# Side-chain swaps in a minibinder against a Sphingomonas HTH merR-type domain-containing protein

Target sequence: MSKLDTMKNLRAGVIYGAARIAPTTARTWGLELGETRVGGYPRYSVADAVALVIMSELTHGMSMAAAPARIIVNSLRPLLPELIEKVVVEQESTGKWRWEGGPFAIVTGSPGKSGSRPPSTWLKVVDGNDVGSIIADRNAGLTPLILSLQRLINQGIYRLERVLAGELGAYEDDAGA

Starting binder sequence: METIEVKEKDYNKKVQELLKEHADDEEFEVLFIDDTGQRIYRIFKRDKKGIQVKVVESKSSLN

Modelled complex:
Amino acid sequence: MSKLDTMKNLRAGVIYGAARIAPTTARTWGLELGETRVGGYPRYSVADAVALVIMSELTHGMSMAAAPARIIVNSLRPLLPELIEKVVVEQESTGKWRWEGGPFAIVTGSPGKSGSRPPSTWLKVVDGNDVGSIIADRNAGLTPLILSLQRLINQGIYRLERVLAGELGAYEDDAGA
Amino acid sequence: METIEVKEKDYNKKVQELLKEHADDEEFEVLFIDDTGQRIYRIFKRDKKGIQVKVVESKSSLN
Repeated sequence: MSKLDTMKNLRAGVIYGAARIAPTTARTWGLELGETRVGGYPRYSVADAVALVIMSELTHGMSMAAAPARIIVNSLRPLLPELIEKVVVEQESTGKWRWEGGPFAIVTGSPGKSGSRPPSTWLKVVDGNDVGSIIADRNAGLTPLILSLQRLINQGIYRLERVLAGELGAYEDDAGA
Repeated sequence: METIEVKEKDYNKKVQELLKEHADDEEFEVLFIDDTGQRIYRIFKRDKKGIQVKVVESKSSLN
């Protein structure tokens, strides 16, 4: 049984707590979360929590502007469920952290400036063995961004476990719901 | 290249389905309208190295 089976239908306060970000700040980010409803209440997935963690790391950890960070995270979001399952199942079956194995996201291109040209971003999700060839390709540009999705996913899962265990605070998501 | 319009709430699931339905190296484009009314276009492709996403923020604003 995967630990992911115990991390379904998460409340908003749990995913904001895992990302260590206030709901009011997170709402300004414009993330494309996969909200569902259980008994009329909004519920979220592990993928939503990981998306918020990645956004927090880009904006607060790397000082990236929200607009380009949003593009990266929203591009990743539909891919996250399968990536998360791969990382967690592999870790549970082998007992090992695979820092070099991936997956990695490689981001190239420019988000563009207002009034000059539309944003243009290429994102590739690859295994660690392919990172070198991707960044060496001239189409990767001069300054590709590399994200260790394995590490980001593991951090998100770890924080979720701590929030659910009462070791890290959750936030109230919606006073008006 | 095929453009598939979806509702924002169905976007994530639909992308996952489309990635399974398309052959390697076959591109597809997904379109949805976000909560601000902006048209969002994303081009997906799976190849031997992984999954690629090309982001096109707005195509309709060029009319």

Every structure and every effect described here was computed rather than measured.

## Strands 2 and 3 and the loop between them

Step 1 was Ile43Thr, in the binder's strand 2, where the isoleucine had no steady contact with the target. When this swap was modelled, the stability of the complex was essentially unaffected. Threonine made no lasting contact either, although binder Glu57 lost its contact with target Pro119. Position 43 probably faced away from the interface, and the starting design remained the baseline.

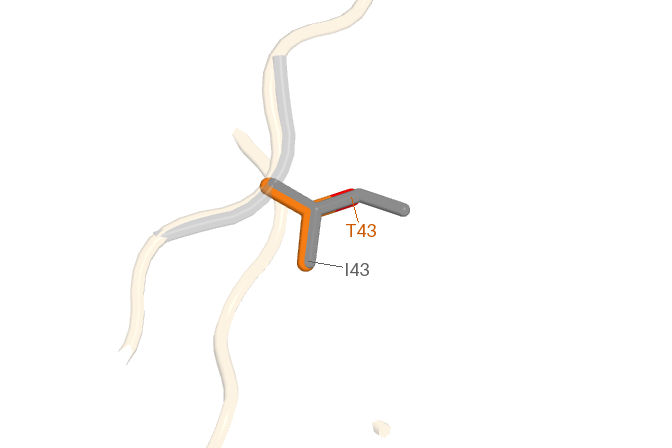
Close-up of Ile43Thr, with no target residue near enough to be drawn; in the close-ups the old side chain is gray, the new one orange and target residues blue. Each close-up shows one of several predicted models, with close polar atoms joined by dashes; the discussion ignores those that don't recur across predictions.

Step 2 was Lys49Glu, in the loop leading into strand 3. The lysine had rested against target Asp130 and Ile134 and hydrogen bonded to Ser133. Modelled in complex with the target, the variant was seemingly a stronger binder, and it became the baseline. Glutamate gave up the hydrogen bond, stayed against Asp130 and Ile134, and formed a salt bridge with target Lys124. Reversing the charge probably turned an unfavorable neighbor of that lysine into a partner, which outweighed having an acid beside Asp130.

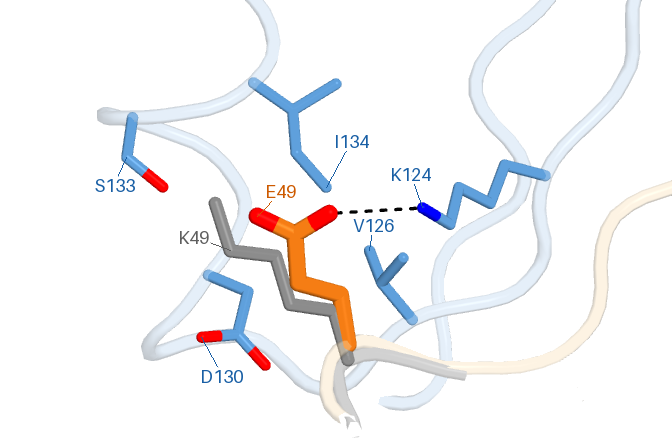
Lys49Glu with target Lys124, Val126, Asp130, Ser133 and Ile134.

Step 3 was Val55Phe, in strand 3. The valine had touched target Ile71, paired backbone to backbone with Thr121 and made a further backbone hydrogen bond with Ser120. Incorporating the swap was predicted to reduce affinity, and it was dropped. The ring kept the Thr121 pairing and reached target Ile71, Ser75, Trp122 and Leu123, but the Ser120 bond disappeared. Farther away, binder Tyr11 met target Glu32, and binder Glu8 came close to that same acid. The bulky ring may have nudged the binder out of its preferred position despite touching more of the target.

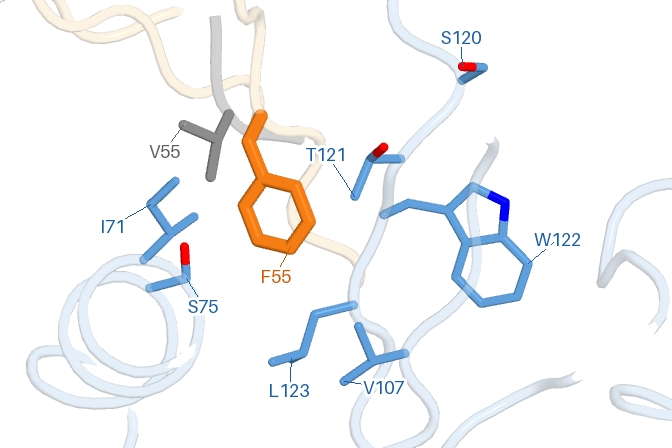
Val55Phe with target Ile71, Ser75, Val107 and Ser120 to Leu123.

Step 4 combined Phe44Tyr + Glu49Tyr + Val56Ile. Phe44, in strand 2, had lain against target Pro78. Glu49 had bridged to target Lys124 and touched Asp130 and Ile134, while Val56, in strand 3, had only grazed target Ser120. The variant came out with weaker predicted binding and was not kept. Tyr44 merely brushed target Ser75, Pro78 and Leu79, Tyr49 retained only the Asp130 contact, and Ile56 reached target Pro118. Target Lys124 lost its salt bridges to both position 49 and binder Asp47. That loss was a plausible cause, given step 2, but the three swaps could not be judged separately.

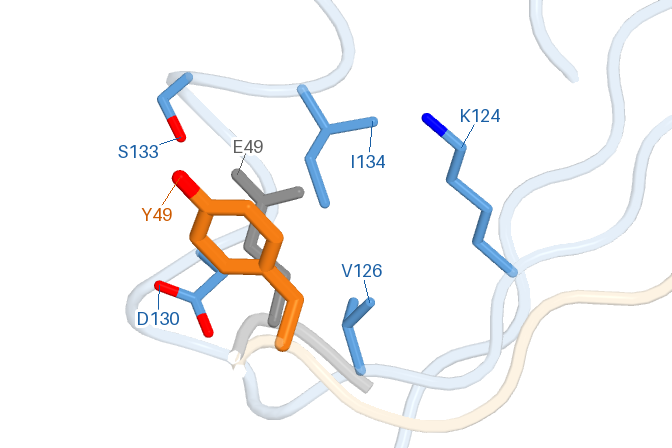
Glu49Tyr with target Lys124, Val126, Asp130, Ser133 and Ile134.

## Helix 1

Step 5 was Tyr11Glu, replacing a ring in the binder's helix 1 that had sat against target Pro78. In the model, the swap appeared to impair binding, so Tyr11 stayed. Glutamate formed a salt bridge with target Arg77, but it left Pro78 and lay near the like charge of target Glu32. Binder Asn12, Gln16 and Arg42 picked up contacts with target Pro81, Glu82 and Ser75, respectively. These gains apparently could not offset the repulsion and the loss of an aromatic ring against proline.

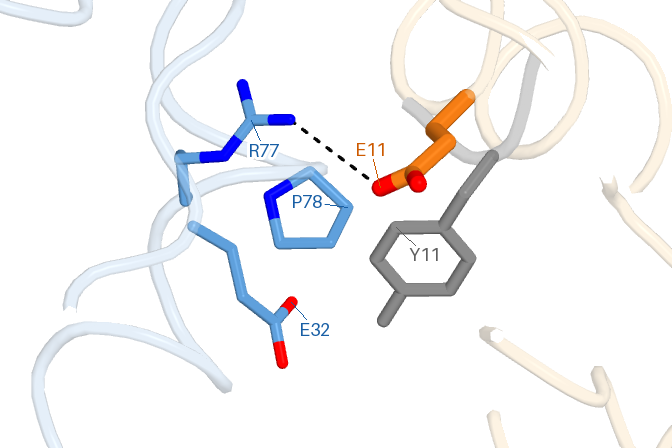
Tyr11Glu with target Glu32, Arg77 and Pro78.

Step 6 was Asn12Trp, at a neighboring helix position that had touched target Arg77 and Pro78. When it was modelled, the complex was destabilized, and the swap was discarded. The variant could not be placed reliably on the target, so its contacts offered no explanation. Tryptophan may simply have been too large where the two helices met.

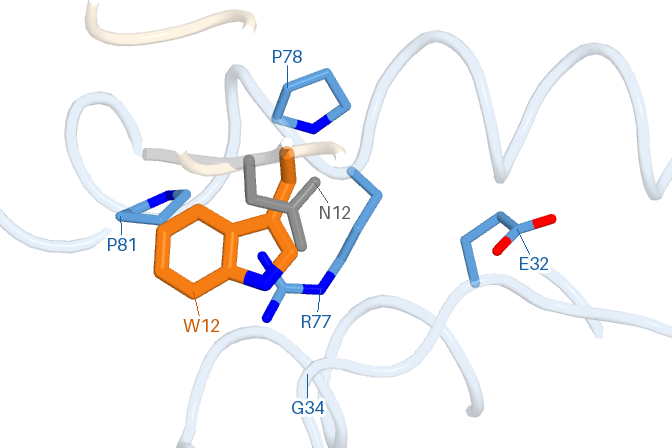
Asn12Trp with target Glu32, Gly34, Arg77, Pro78 and Pro81.

## Strand 3 and the preceding loop

Step 7 was Val55Ile, a small enlargement of the residue that touched target Ile71 and made backbone hydrogen bonds with Ser120 and Thr121. The modelled variant was seemingly a weaker binder and was set aside. Isoleucine kept Ile71 and the Thr121 pairing and added side-chain contacts with target Ser75 and Thr121. Like phenylalanine, however, it lost the Ser120 bond. Both results suggested that there was little room beyond a valine here.

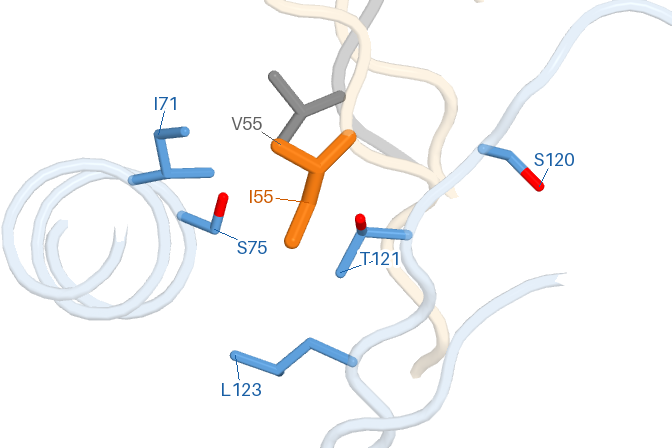
Val55Ile with target Ile71, Ser75, Ser120, Thr121 and Leu123.

Step 8 was Val53Ser, in the middle of strand 3. The valine had rested on target Ser75 while its backbone paired with target Leu123. Incorporating serine was predicted to reduce affinity sharply, and the baseline stood. No dependable binding geometry emerged. Serine is smaller, more polar and less inclined to form a strand than valine, so it probably weakened both the nonpolar packing and the backbone pairing.

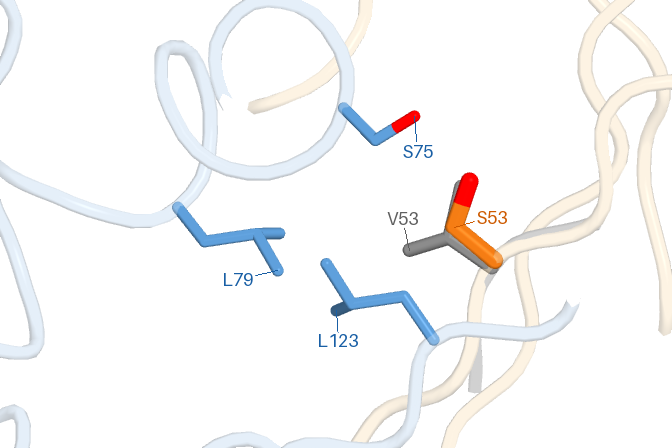
Val53Ser with target Ser75, Leu79 and Leu123.

Step 9 was Gly50Tyr, at a loop residue that had made only glancing contact with target Lys124 and Val125. Predicted binding was far weaker, and glycine was retained. The model left the variant's position on the target uncertain. Glycine can adopt backbone angles that other residues find costly, and the turn into strand 3 may have needed them. A large ring might also have crowded the target.

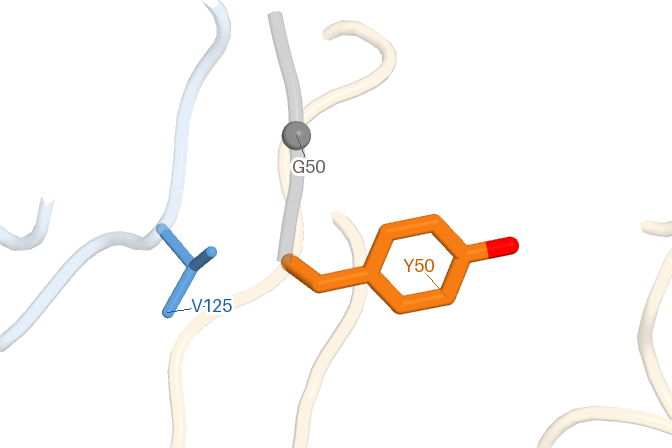
Gly50Tyr, superposed on the baseline's pose, with target Val125.

## Contacts around target Pro78 and Trp122

Step 10 was Val15Ala, shortening a helix 1 side chain that had lain against target Pro78. The swap appeared to impair modelled binding and was not adopted. Alanine still reached Pro78, and binder Gln16 now touched it, but Gln16 lost its hydrogen bond to the proline's backbone and binder Asn12 lost contact with it. Binder Glu49 left target Ile134, while binder Glu8 and Tyr11 approached target Glu32. Valine's bulk probably helped to seat the helix so that its neighbors could make their own contacts.

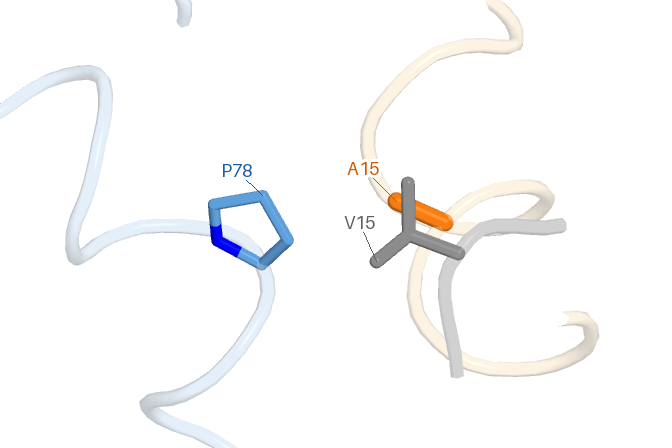
Val15Ala with target Pro78.

Step 11 was Gln52His, in strand 3. The glutamine had lain across target Trp122 and Lys124 and hydrogen bonded to Trp122. When the swap was modelled, the complex was destabilized, and the baseline was unchanged. The predicted arrangement was too uncertain to assign new contacts. A rigid imidazole ring may have been unable to reproduce the hydrogen bond made by the flexible glutamine.

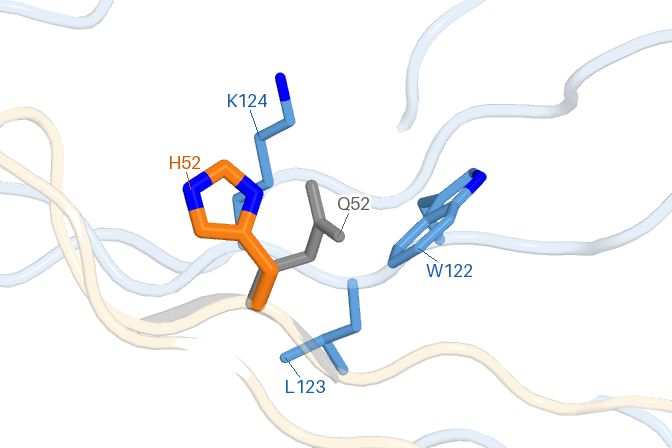
Gln52His with target Trp122, Leu123 and Lys124.

Step 12 combined Tyr11Val + Asn12Trp + Lys54Tyr. In helix 1, Tyr11 had touched target Pro78, and Asn12 both Arg77 and Pro78. Lys54, in strand 3, had rested on target Trp122. The modelled variant was seemingly a much weaker binder and was abandoned. It had no well-defined placement on the target. Asn12Trp had already been unfavorable alone, and the larger drop suggested an added cost from one or both of the other swaps.

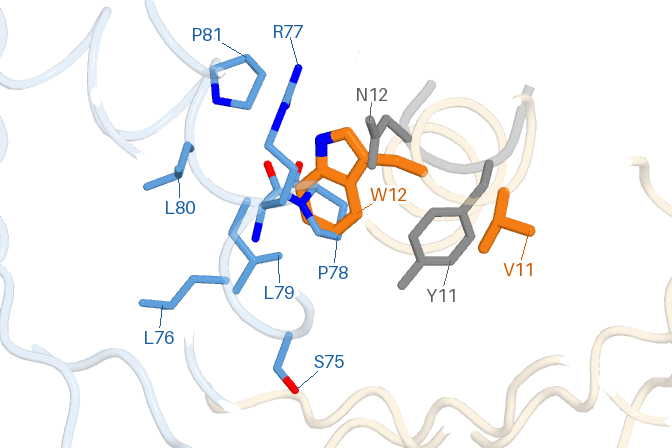
Asn12Trp and Tyr11Val, superposed on the baseline's pose, with target Ser75 to Pro81.

Step 13 was Gln52Val, again replacing the glutamine that touched target Trp122 and Lys124 and hydrogen bonded to the former. Incorporating valine was expected to reduce affinity, and it was not carried forward. Valine still touched both residues but had no polar group for the hydrogen bond. Together with step 11, this suggested that the site preferred a flexible side chain with a suitably placed polar tip.

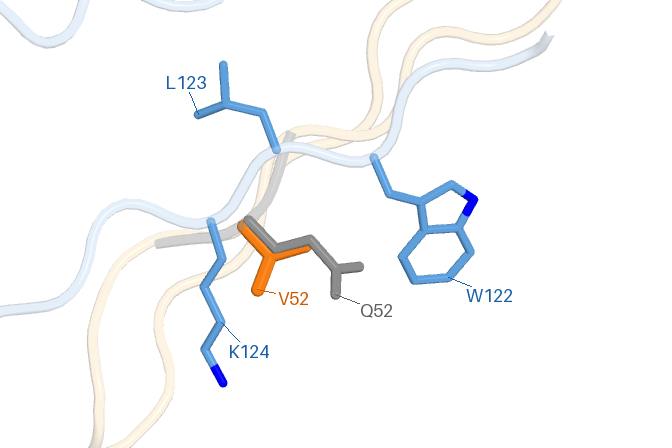
Gln52Val with target Trp122, Leu123 and Lys124.

Step 14 combined Glu8Lys + Ile43Thr + Gln52Glu. Neither Glu8, in helix 1, nor Ile43 had been in steady contact with the target, whereas Gln52 had its hydrogen bond to target Trp122 and its packing against Trp122 and Lys124. This variant had stronger predicted binding and became the baseline with all three swaps. Glu52 preserved the glutamine's contacts and added a salt bridge with target Arg138, while Lys8 and Thr43 stayed clear of the target. Binder Val56 reached target Pro118 and binder Glu57 paired backbones with target Pro119, although binder Glu49 left target Asp130.

Ile43Thr had been neutral alone, which pointed tentatively to the other two swaps. Glutamate offered glutamine's shape with a charge suited to its basic neighbors, and Lys8 removed an acid that had approached target Glu32 in steps 3 and 10. Neither was tested in isolation.

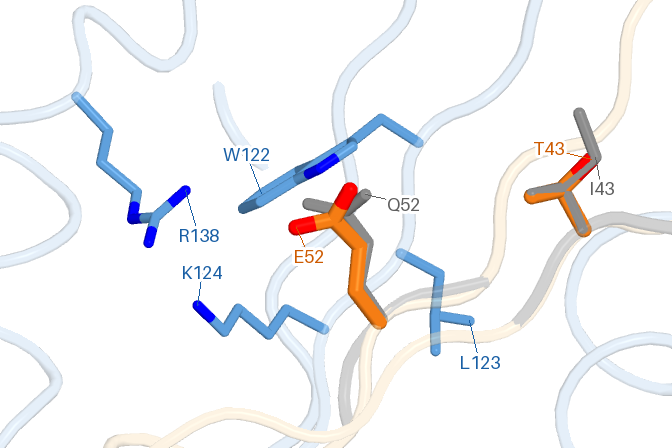
Gln52Glu and Ile43Thr with target Trp122, Leu123, Lys124 and Arg138.

## Side chains near target Leu79 and Val125

Step 15 was Val53Leu. In the current baseline, the valine touched target Ser75 and Leu123 and paired with the Leu123 backbone. The swap appeared to impair binding in the model, so valine remained. Leucine kept all these contacts, and binder Glu52 gained a salt bridge with target Lys124, but binder Phe44 came away from target Pro78. The longer side chain may have displaced the adjacent packing. Taken with serine, the result suggested that both the size and the nonpolar character of valine mattered.

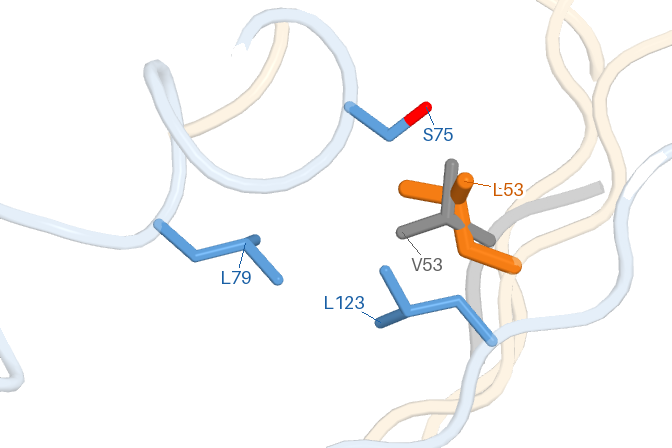
Val53Leu with target Ser75, Leu79 and Leu123.

Step 16 was Leu19Phe, in helix 1, where the leucine had scarcely reached target Leu79. When it was modelled, the complex was stabilized, and the variant became the baseline. Phenylalanine settled against Leu79. Binder Lys8 and Tyr11 gained contacts with target Glu32, and Tyr11 hydrogen bonded to the backbone of target Asn74, while binder Arg42 lost its salt bridge with Glu32. The ring probably filled a nonpolar gap that leucine had left open, with a small resettling of the helix.

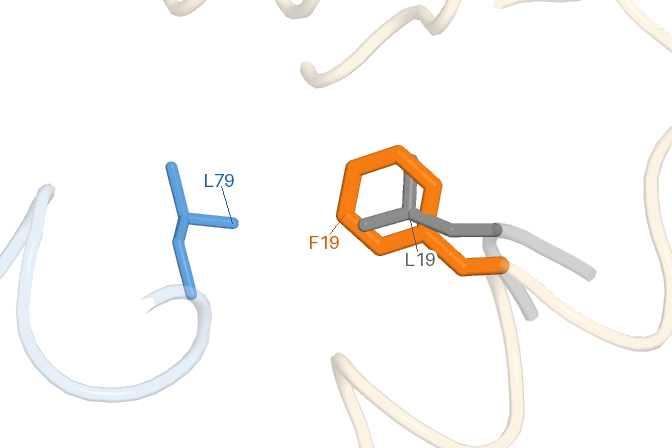
Leu19Phe with target Leu79.

Step 17 was Gly50Pro, at the loop glycine that lightly brushed target Lys124 and Val125. The modelled variant was seemingly a far weaker binder and was not retained. As with tyrosine, no reliable complex was obtained. Proline restricts the backbone and lacks an amide hydrogen. Similar losses from two such different residues suggested that the turn depended on glycine's flexibility or its lack of a side chain.

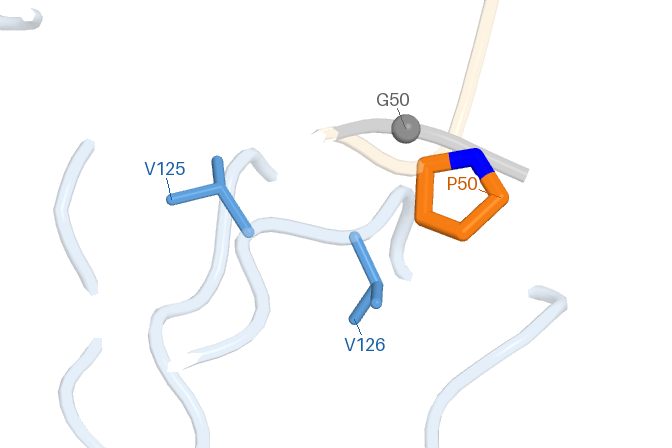
Gly50Pro with target Val125 and Val126.

## What the predictions favor for this target

The best design was the baseline established in step 16, carrying Glu8Lys + Leu19Phe + Ile43Thr + Lys49Glu + Gln52Glu. Its interface was modelled with confidence, and its predicted binding was far stronger than that of the starting design.

Best design sequence: METIEVKKKDYNKKVQELFKEHADDEEFEVLFIDDTGQRIYRTFKRDKEGIEVKVVESKSSLN

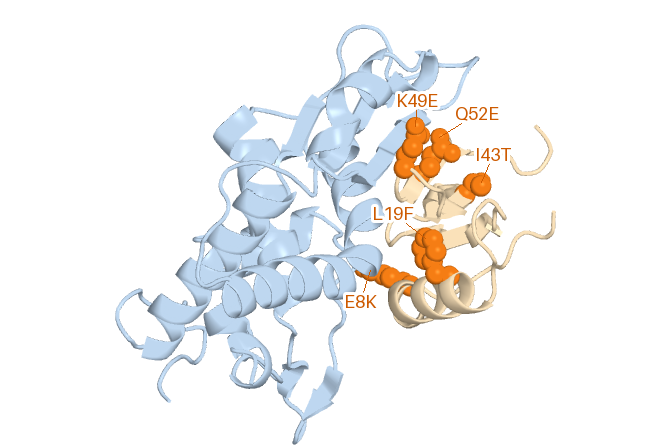
The whole complex, with the target in pale blue, the binder in pale orange and the side chains that differ from the start as orange spheres.

The predictions favored a binder strand running along the target's own strand, with binder Ile51, Val53, Val55 and Glu57 pairing backbones with target Val125, Leu123, Thr121 and Pro119. Compact, branched valines suited positions 53 and 55, and glycine suited position 50 at the entry to this strand.

They also favored nonpolar cover for target Pro78 and Leu79. Binder Tyr11, Val15 and Phe44 surrounded the proline, supported by the modestly sized polar residues Asn12 and Gln16, while Ile51 and Phe19 met the leucine. Position 19 was the one site where a larger side chain alone improved predicted binding.

Acidic side chains were favored near target Lys124, which formed salt bridges with binder Asp47 and Glu49. Position 52 appeared to need a flexible hydrogen-bonding partner for target Trp122, either glutamine or glutamate. Its bridge to target Arg138 was absent from the best design's model and may have been dispensable. Position 43 tolerated either residue tried.

The predictions argued against replacing binder Gly50, enlarging Val53 or Val55, putting serine at 53, shrinking Val15, or placing tryptophan at 12 or histidine or valine at 52. They also disfavored exchanging the Tyr11 ring for an acid beside target Glu32. Extra contacts were of little value in these models when they came at the expense of existing hydrogen bonds or the packing around target Pro78.